Side-chain changes in a nanobody against a bacterial acetyltransferase

The starting design was a 113-residue nanobody (VHH), set against its target with CDR1 on a helical surface, CDR2 along a neighboring strand and loop, and CDR3 at the edge of the helices. The target was a bacterial acetyltransferase, possibly a single domain, from the group that includes ribosomal protein N-acetylases. All structures and binding outcomes here were computed, not measured.

Target sequence: MFKIETNRLWLRDFQPSDVQSYVRFTANPDYQKYYSEEDCRREKSEFLANQFVVQARDVPRRKYQLAIIEKSSDQLIGTCGIRAENDNHASMGFGIAVEYQGIGYAFEAARSMICFGFQALGVYRIYAETLAANHSAVGLCERLGMHKEEHLIEHRFFKGCWWDTVVYALKRNE

Starting nanobody: DVQLQASGGGSVQAGGSLRLSCVASQNVNDFWLTGWYRQVPGSQRERVALIIADMPMYAGSVEGRFTISRDNAKNSIYLQMNNLKPEDSAVYYCRATDGRDYWGQGTQVTVSS

Predicted structure:
């Protein structure tokens, strides 16, 4: 089983036993604030969690869709992912259960994933997409040292609103 | 708590060089990110050069002309700026983060044609 240790966290492969915890925390309406109606469906969350389990066995492995485990409680508190692409880019994503937000866990997990992407996966660019209105996610990208590459005006429509998408990236020099 | 003091700015002619220094109140290896941003009045602060996870990273507009470095014994981060252009004129701010952001007070760089 693949895992990365941080000060307070284990970032490890999803297991079948994690699926219900993932479905539970993603069902919280405050967690769902920046997700489309389709992405908020229980069936979608269950499907994604099962995909994370399956993807951990790919050969060659390109997708690292990890469970974030708090060491002190042994509880699943979120997910973080990095996914290598053919052009030596990787996309990165993270989600923290509402009750565990605001105490630095996303930053702690994300910096380990960035190091993994550059050092182990050998990519030269790591990027994240989020909604411009998601100020917490935007702030995290900025604290990680990522820079805004794109701002897509009225890119997605859901929950009765048009939403702008922003792309943040971190590139290493050759 | 963490303090960053930037210095080394000044006025130079185009094509000239300057070296900026930023002294931290703690070891610079303790930070996830250390580096330099710059700001022209009326514009957003923009990234110039960073060291993240011991890897230097540069904005395209300065790559090949600027070099970022650290001296851990002196708790210092440096920016060597060569072949300066008038568009490099800005207030330069050093930054460090360990999850919380720390910023220096800035040092003015003015490049005349």
């Amino acid at each position: 089983m693949f895992k990365i240790e941080t000060n307070r966290l284990w970032l490890r492969d999803f297991q079948p036993s994690d699926v219900q915890s993932y479905v539970r925390f993603t069902a919280n309406p405050d967690y769902q604030k920046y997700y489309s109606e389709e992405d908020c469906r229980r069936e979608k969350s269950e499907f994604l969690a099962n995909q994370f389990v399956v993807q951990a066995r790919d050969v060659p492995r390109r997708k690292y869709q990890l469970a974030i485990i708090e060491k002190s409680s042994d509880q699943l508190i979120g997910t973080c992912g990095i996914r290598a692409e053919n052009d030596n880019h990787a996309s990165m994503g993270f989600g923290i259960a509402v009750e565990y937000q605001g105490i630095g866990y996303a930053f702690e997990a994300a910096r380990s994933m960035i190091c993994f992407g550059f050092q182990a996966l050998g990519v030269y660019r790591i990027y994240a997409e989020t909604l411009a209105a998601n100020h917490s996610a935007v702030g995290l990208c900025e604290r990680l040292g990522m820079h805004k590459e794109e701002h897509l005006i009225e890119h997605r429509f859901f929950k009765g609103c048009w939403w702008d998408t922003v792309v943040y990236a971190l590139k290493r020099n050759e | 708590d963490v303090q960053l003091q930037a210095s080394g700015g000044g006025s130079v002619q185009a094509g000239g060089s300057l070296r900026l220094s930023c002294v931290a109140s703690q070891n610079v290896n303790d930070f996830w990110l250390t580096g330099w941003y710059r700001q022209v009045p009326g514009s957003q602060r923009e990234r110039v050069a960073l060291i993240i996870a011991d890897m230097p990273m540069y904005a395209g507009s300065v790559e090949g002309r600027f070099t970022i470095s650290r001296d851990n014994a002196k708790n210092s981060i440096y920016l060597q700026m060569n072949n300066l252009k008038p568009e490099d004129s800005a207030v330069y701010y050093c930054r460090a983060t360990d999850g919380r952001d720390y910023w220096g007070q800035g040092t003015q760089v003015t490049v005349s044609s």

Numbering is sequential along each chain and follows no antibody scheme. The nanobody's Trp32 lay against the target's Phe107, Arg111, Ile114, Cys115 and Leu144, and hydrogen-bonded to the Leu144 backbone. In CDR2, Ile52 rested on target Gly145 and Leu170, Met55 on Phe118, and Met57 on Phe118, Leu170, Lys171 and Arg172, while the Tyr58 backbone bonded to Asn173. In CDR3, Arg95 hydrogen-bonded to the backbone of target Glu142.

Every change below was in the nanobody, and each mutant was compared with the parent, meaning the best design up to that point.

1. W32D with D101Q was computed to be strongly unfavorable. The mutant could not be placed reliably, so its contacts were unknown. In the parent, Asp101 only grazed target Arg143, whereas Trp32 covered a largely nonpolar helical patch. Putting a small carboxylate on that patch was the likelier problem.

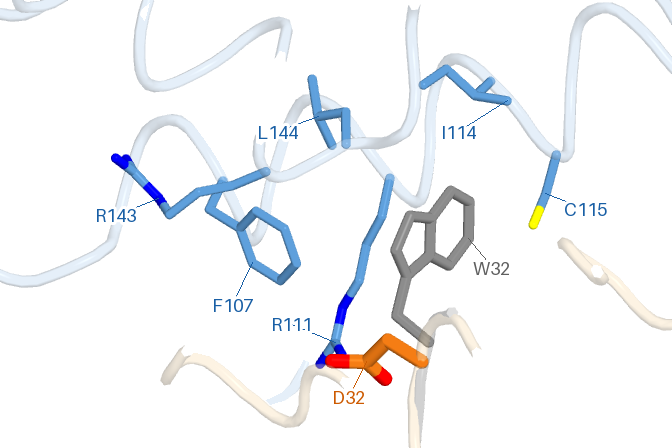
W32D, with the mutant overlaid on the parent's pose near target Phe107, Ile114 and Leu144; old side chains are gray, new ones orange and target residues blue. The close-ups each come from a single predicted structure, whose polar contacts are dashed; the text goes by what most predictions agree on, which may be fewer bonds.

2. For L50Q, M57V and R95K together, the computed effect was very unfavorable, and no dependable pose emerged. Leu50 had only brushed target Gly145. Valine may have been too short to span Phe118 and Leu170 as Met57 did, and lysine may not have reproduced arginine's bond to the Glu142 backbone.

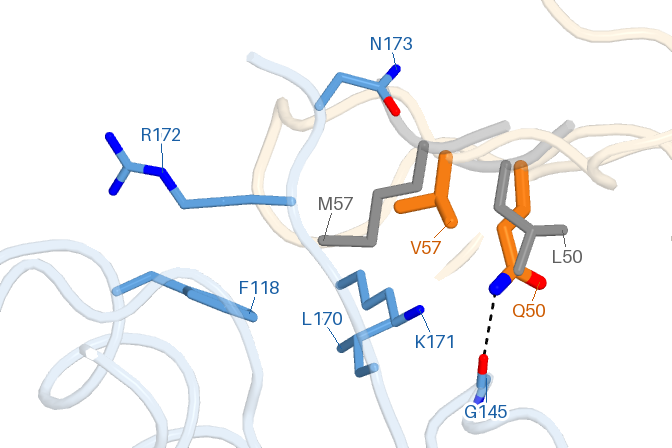
M57V and L50Q near target Phe118, Gly145, Leu170 and Arg172.

3. M55L plus T97V was computed to be about neutral. Leu55 lay against target Arg172, where methionine had lain against Phe118. In CDR3, Val97 packed on target Phe107 and Arg143, while threonine had hardly reached Arg143. A loss and a gain may have cancelled, or both changes may have mattered little. Neither was kept.

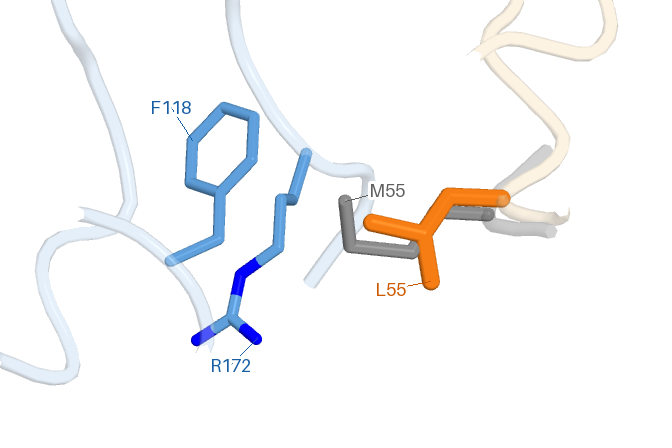
M55L beside target Phe118 and Arg172.

4. Pairing W32L with D98S was computed to be highly unfavorable, and the model could not settle on a placement. Asp98 had only skimmed target Phe107, so suspicion fell on position 32. Leucine is hydrophobic, but it lacks both the broad face and the ring NH of tryptophan.

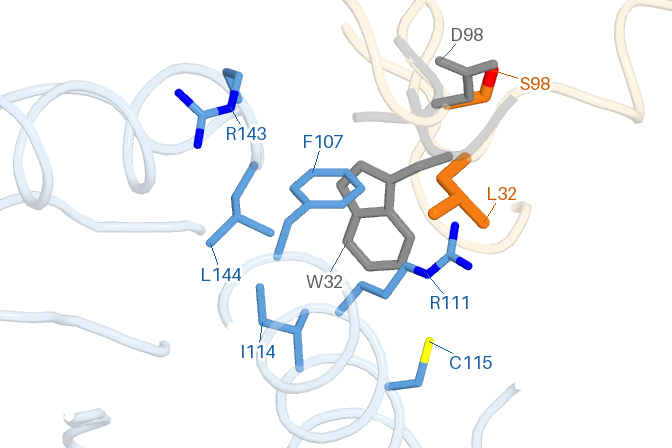
W32L and D98S, with the mutant overlaid on the parent's pose near target Phe107, Arg111 and Leu144.

5. L50I with G99E was computed to be favorable. Gly99 had made only glancing contact, but Glu99 formed a salt bridge with target Arg8, packed on Gly104 and Phe107, and bonded through its backbone to Arg143. Thr97 and Asp101 also engaged Arg143, although the Met57 contact with Leu170 and the Tyr58 bond to Asn173 were lost. With Ile50 scarcely touching Leu170, an acid reaching an arginine-rich surface was the more plausible source of the gain. This mutant became the parent.

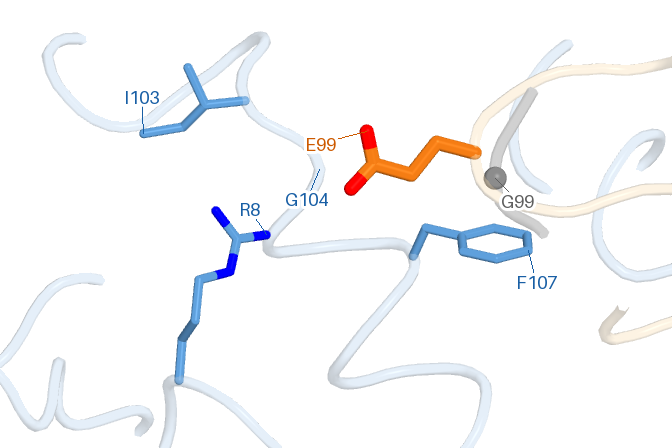
G99E among target Arg8, Ile103, Gly104 and Phe107.

6. The combination of Y58F and T97V was computed to be favorable. Phe58 regained the backbone bond to target Asn173. Val97 gave up threonine's hydrogen bond to the Arg143 backbone but packed on both Arg143 and Phe107, a natural neighbor for a methyl group. The Glu99 bond and Asp101 contact with Arg143 dropped away. Since T97V had also been in the neutral third mutant, its own contribution remained uncertain. Both changes were carried forward.

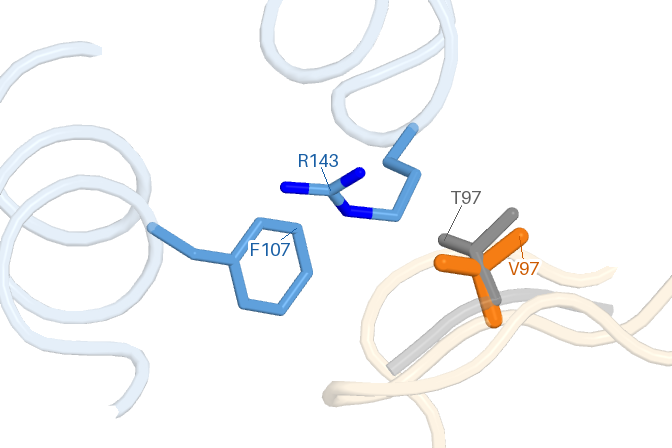
T97V beside target Phe107 and Arg143.

7. I50L, F58E and R100G were together computed to be favorable. Glu58 packed on target Lys171, formed a salt bridge with it and paired with it backbone to backbone. The backbone of Pro56 now bonded to that of Asn173, Ile52 packed on Gly145, and framework Arg47 met target His147. The restored Leu50 and the new Gly100 made only marginal contact, and Arg100 had held no lasting contact at all. Charge pairing at 58 and removal of a positive charge near the target's arginines could both have helped. All three changes entered the parent.

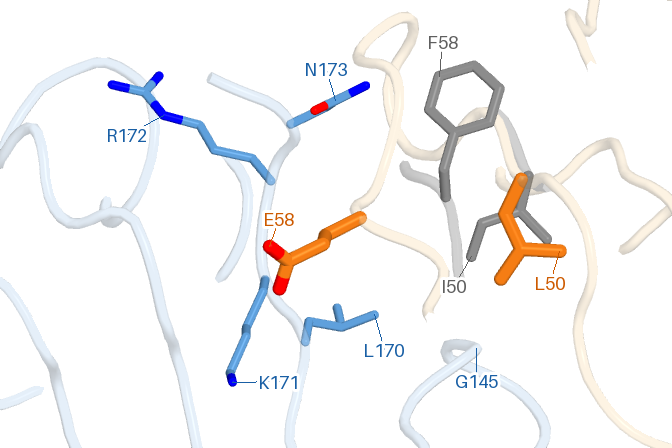
F58E and I50L near target Gly145, Leu170, Lys171 and Asn173.

8. E58D with R95D was computed to be markedly unfavorable. Asp58 retained the backbone pairing and packing with target Lys171 and added a bond to Asn173, but the shorter acid made no salt bridge. Asp95 lost the bond to the Glu142 backbone, as expected when a hydrogen-bond donor becomes an acceptor. Ile52 also left Gly145 and Val97 left Phe107. New contacts from Arg47 and Met55 evidently did not compensate.

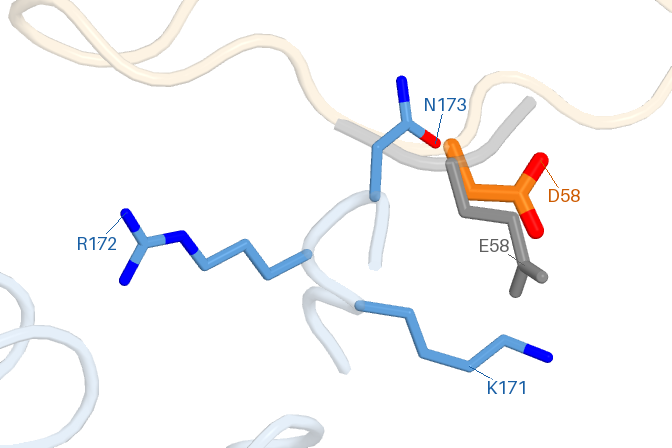
E58D beside target Lys171, Arg172 and Asn173.

9. A strongly unfavorable result was computed for V97S plus D101Y. Ser97 lost valine's packing on target Phe107, consistent with a small polar group suiting that ring poorly. Tyr101 lay more fully on Arg143 than aspartate had, and Glu99 picked up Phe107, but the Glu58 salt bridge and the Ile52 contact with Gly145 disappeared. The cost may therefore have extended into CDR2.

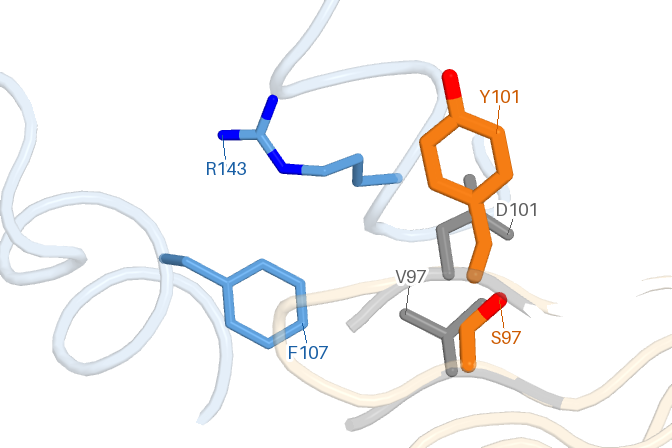
V97S and D101Y near target Phe107 and Arg143.

10. L50S, M55H and M57T were jointly computed to be very unfavorable. Both methionines had rested on target Phe118, and Met57 also on Leu170 and Arg172. His55 merely brushed Asn173, Thr57 shifted to Glu174, and Ser50 had no stable partner. The backbone bonds from Pro56 and Glu58 went too, suggesting that the hydrophobic side chains had held CDR2 in register.

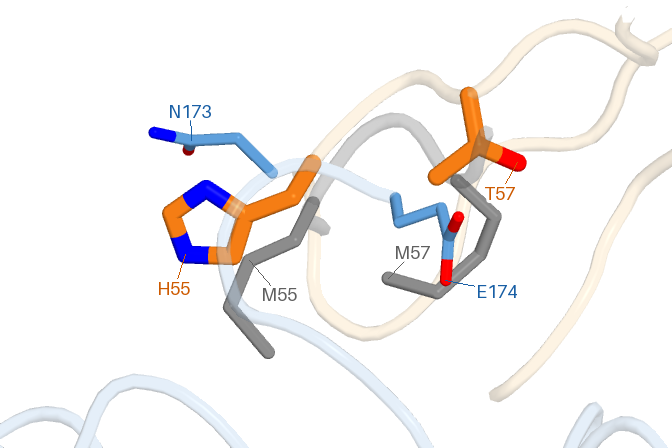
M57T and M55H near target Asn173 and Glu174, with the parent overlaid on the mutant's pose.

11. With I52T and P56V, the computed outcome was heavily unfavorable. Thr52 stayed on target Leu170 and gained a bond to the Leu144 backbone, but left Gly145. Val56 still bonded to Asn173, though no longer backbone to backbone. Met57 came off Phe118 and Arg172, and Glu58 lost its backbone pairing with Lys171. Proline's rigidity or isoleucine's bulk may have been positioning the loop.

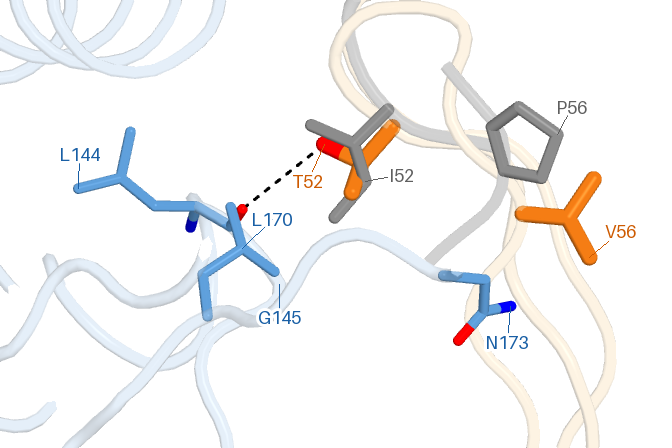
I52T and P56V near target Leu144, Gly145, Leu170 and Asn173.

12. The mutant carrying L33F, R95H and E99D was computed to be strongly unfavorable. In CDR1, Phe33 packed on target Leu144 and Gly145, which leucine had only grazed, while Ile52 lost Gly145, Arg47 lost His147 and Val97 lost Phe107. His95 failed to keep the Glu142 bond. Asp99 preserved the contacts of Glu99, which in this parent were a salt bridge to Arg111 and a backbone bond to Arg143. That pointed toward crowding at 33 or lost reach at 95.

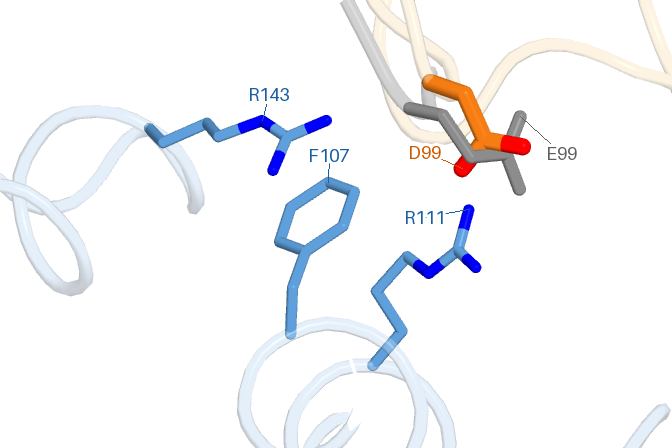
E99D beside target Phe107, Arg111 and Arg143.

13. W32F with M57L was computed to be unfavorable by a wide margin. Phe32 retained target Phe107, Arg111 and Leu144, but missed Ile114 and Cys115 and could not donate the bond to the Leu144 backbone. Leu57 kept Arg172 while losing Phe118 and Leu170. Arg47, Ile52 and Pro56 lost contacts as well. Both replacements looked conservative, yet each covered less of the target.

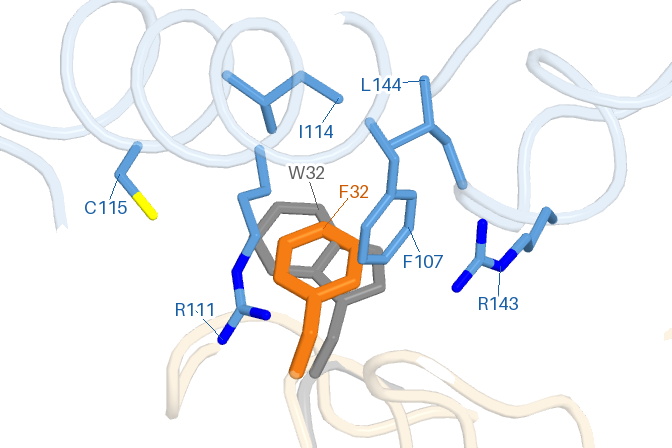
W32F among target Phe107, Arg111, Ile114, Cys115 and Leu144.

14. For W32I and V97Y, the computed effect was severely unfavorable, with no trustworthy pose to inspect. Isoleucine probably could not replace tryptophan across the helical patch, and tyrosine may have been too large for valine's place against target Phe107.

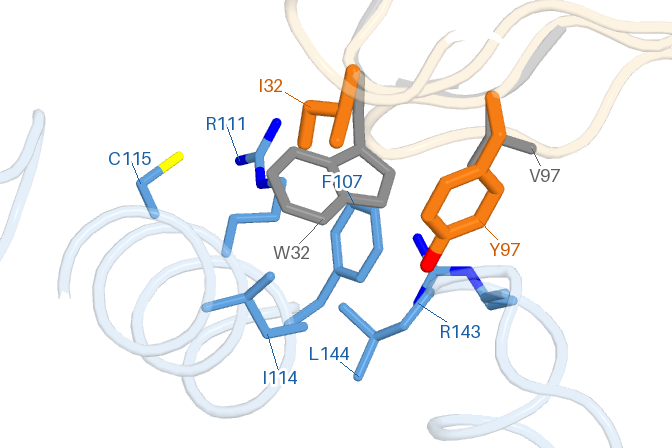
W32I and V97Y, with the mutant overlaid on the parent's pose near target Phe107, Arg143 and Leu144.

15. E99D plus D101K was computed to be unfavorable. Asp99 again kept the salt bridge to target Arg111 and the bond to Arg143. Lys101 packed on Arg143, which aspartate had barely reached, bringing like charges together. That may have disturbed CDR3, since Arg95 lost its Glu142 bond and Val97 left Phe107.

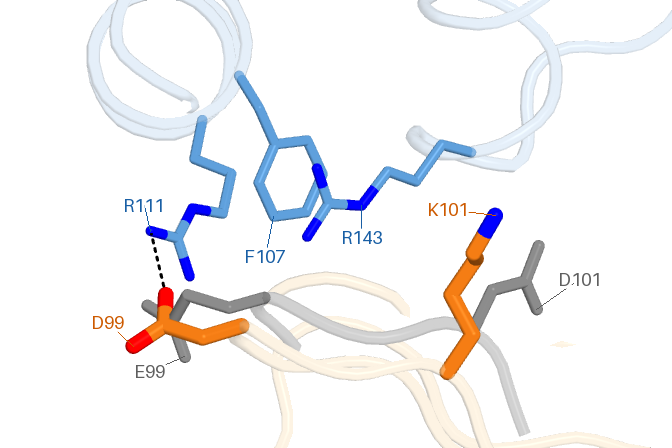
E99D and D101K near target Phe107, Arg111 and Arg143.

The best design overall was the seventh mutant, which differed from the start by Y58E, T97V, G99E and R100G. It was computed to be far more favorable than the starting nanobody, and its interface was predicted with confidence.

Final nanobody: DVQLQASGGGSVQAGGSLRLSCVASQNVNDFWLTGWYRQVPGSQRERVALIIADMPMEAGSVEGRFTISRDNAKNSIYLQMNNLKPEDSAVYYCRAVDEGDYWGQGTQVTVSS

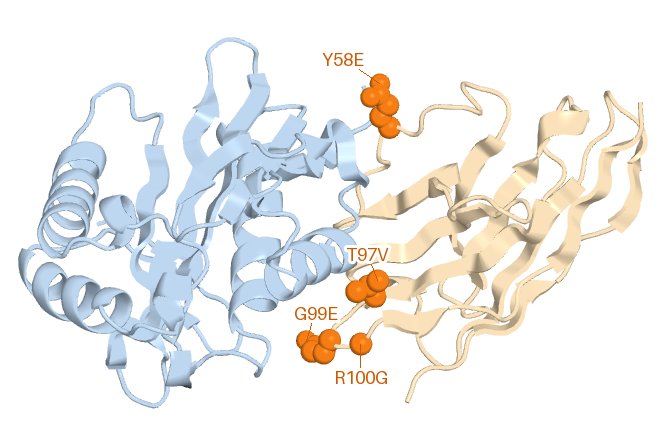
The final complex, with the target pale blue, the nanobody pale orange and side chains that differ from the start as orange spheres.

Because changes always came in groups, preferences at single positions remained inferences. The predictions favored a hydrophobic center: tryptophan at nanobody position 32 on the target's helical patch and Leu144 backbone, Ile52 on Gly145 and Leu170, a long, flexible methionine at 57 across Phe118 and Leu170, and a compact valine at 97 on Phe107. Position 55 accepted leucine as well as methionine in one mutant, and proline at 56 suited the backbone pairing with Asn173.

Around that center, the predictions favored glutamate at 58 for target Lys171, an acid at 99 for the nearby arginines, and arginine at 95 for the Glu142 backbone. They argued against smaller residues at 32, polar or branched ones at 57, replacing Arg95, and adding positive charge beside target Arg143.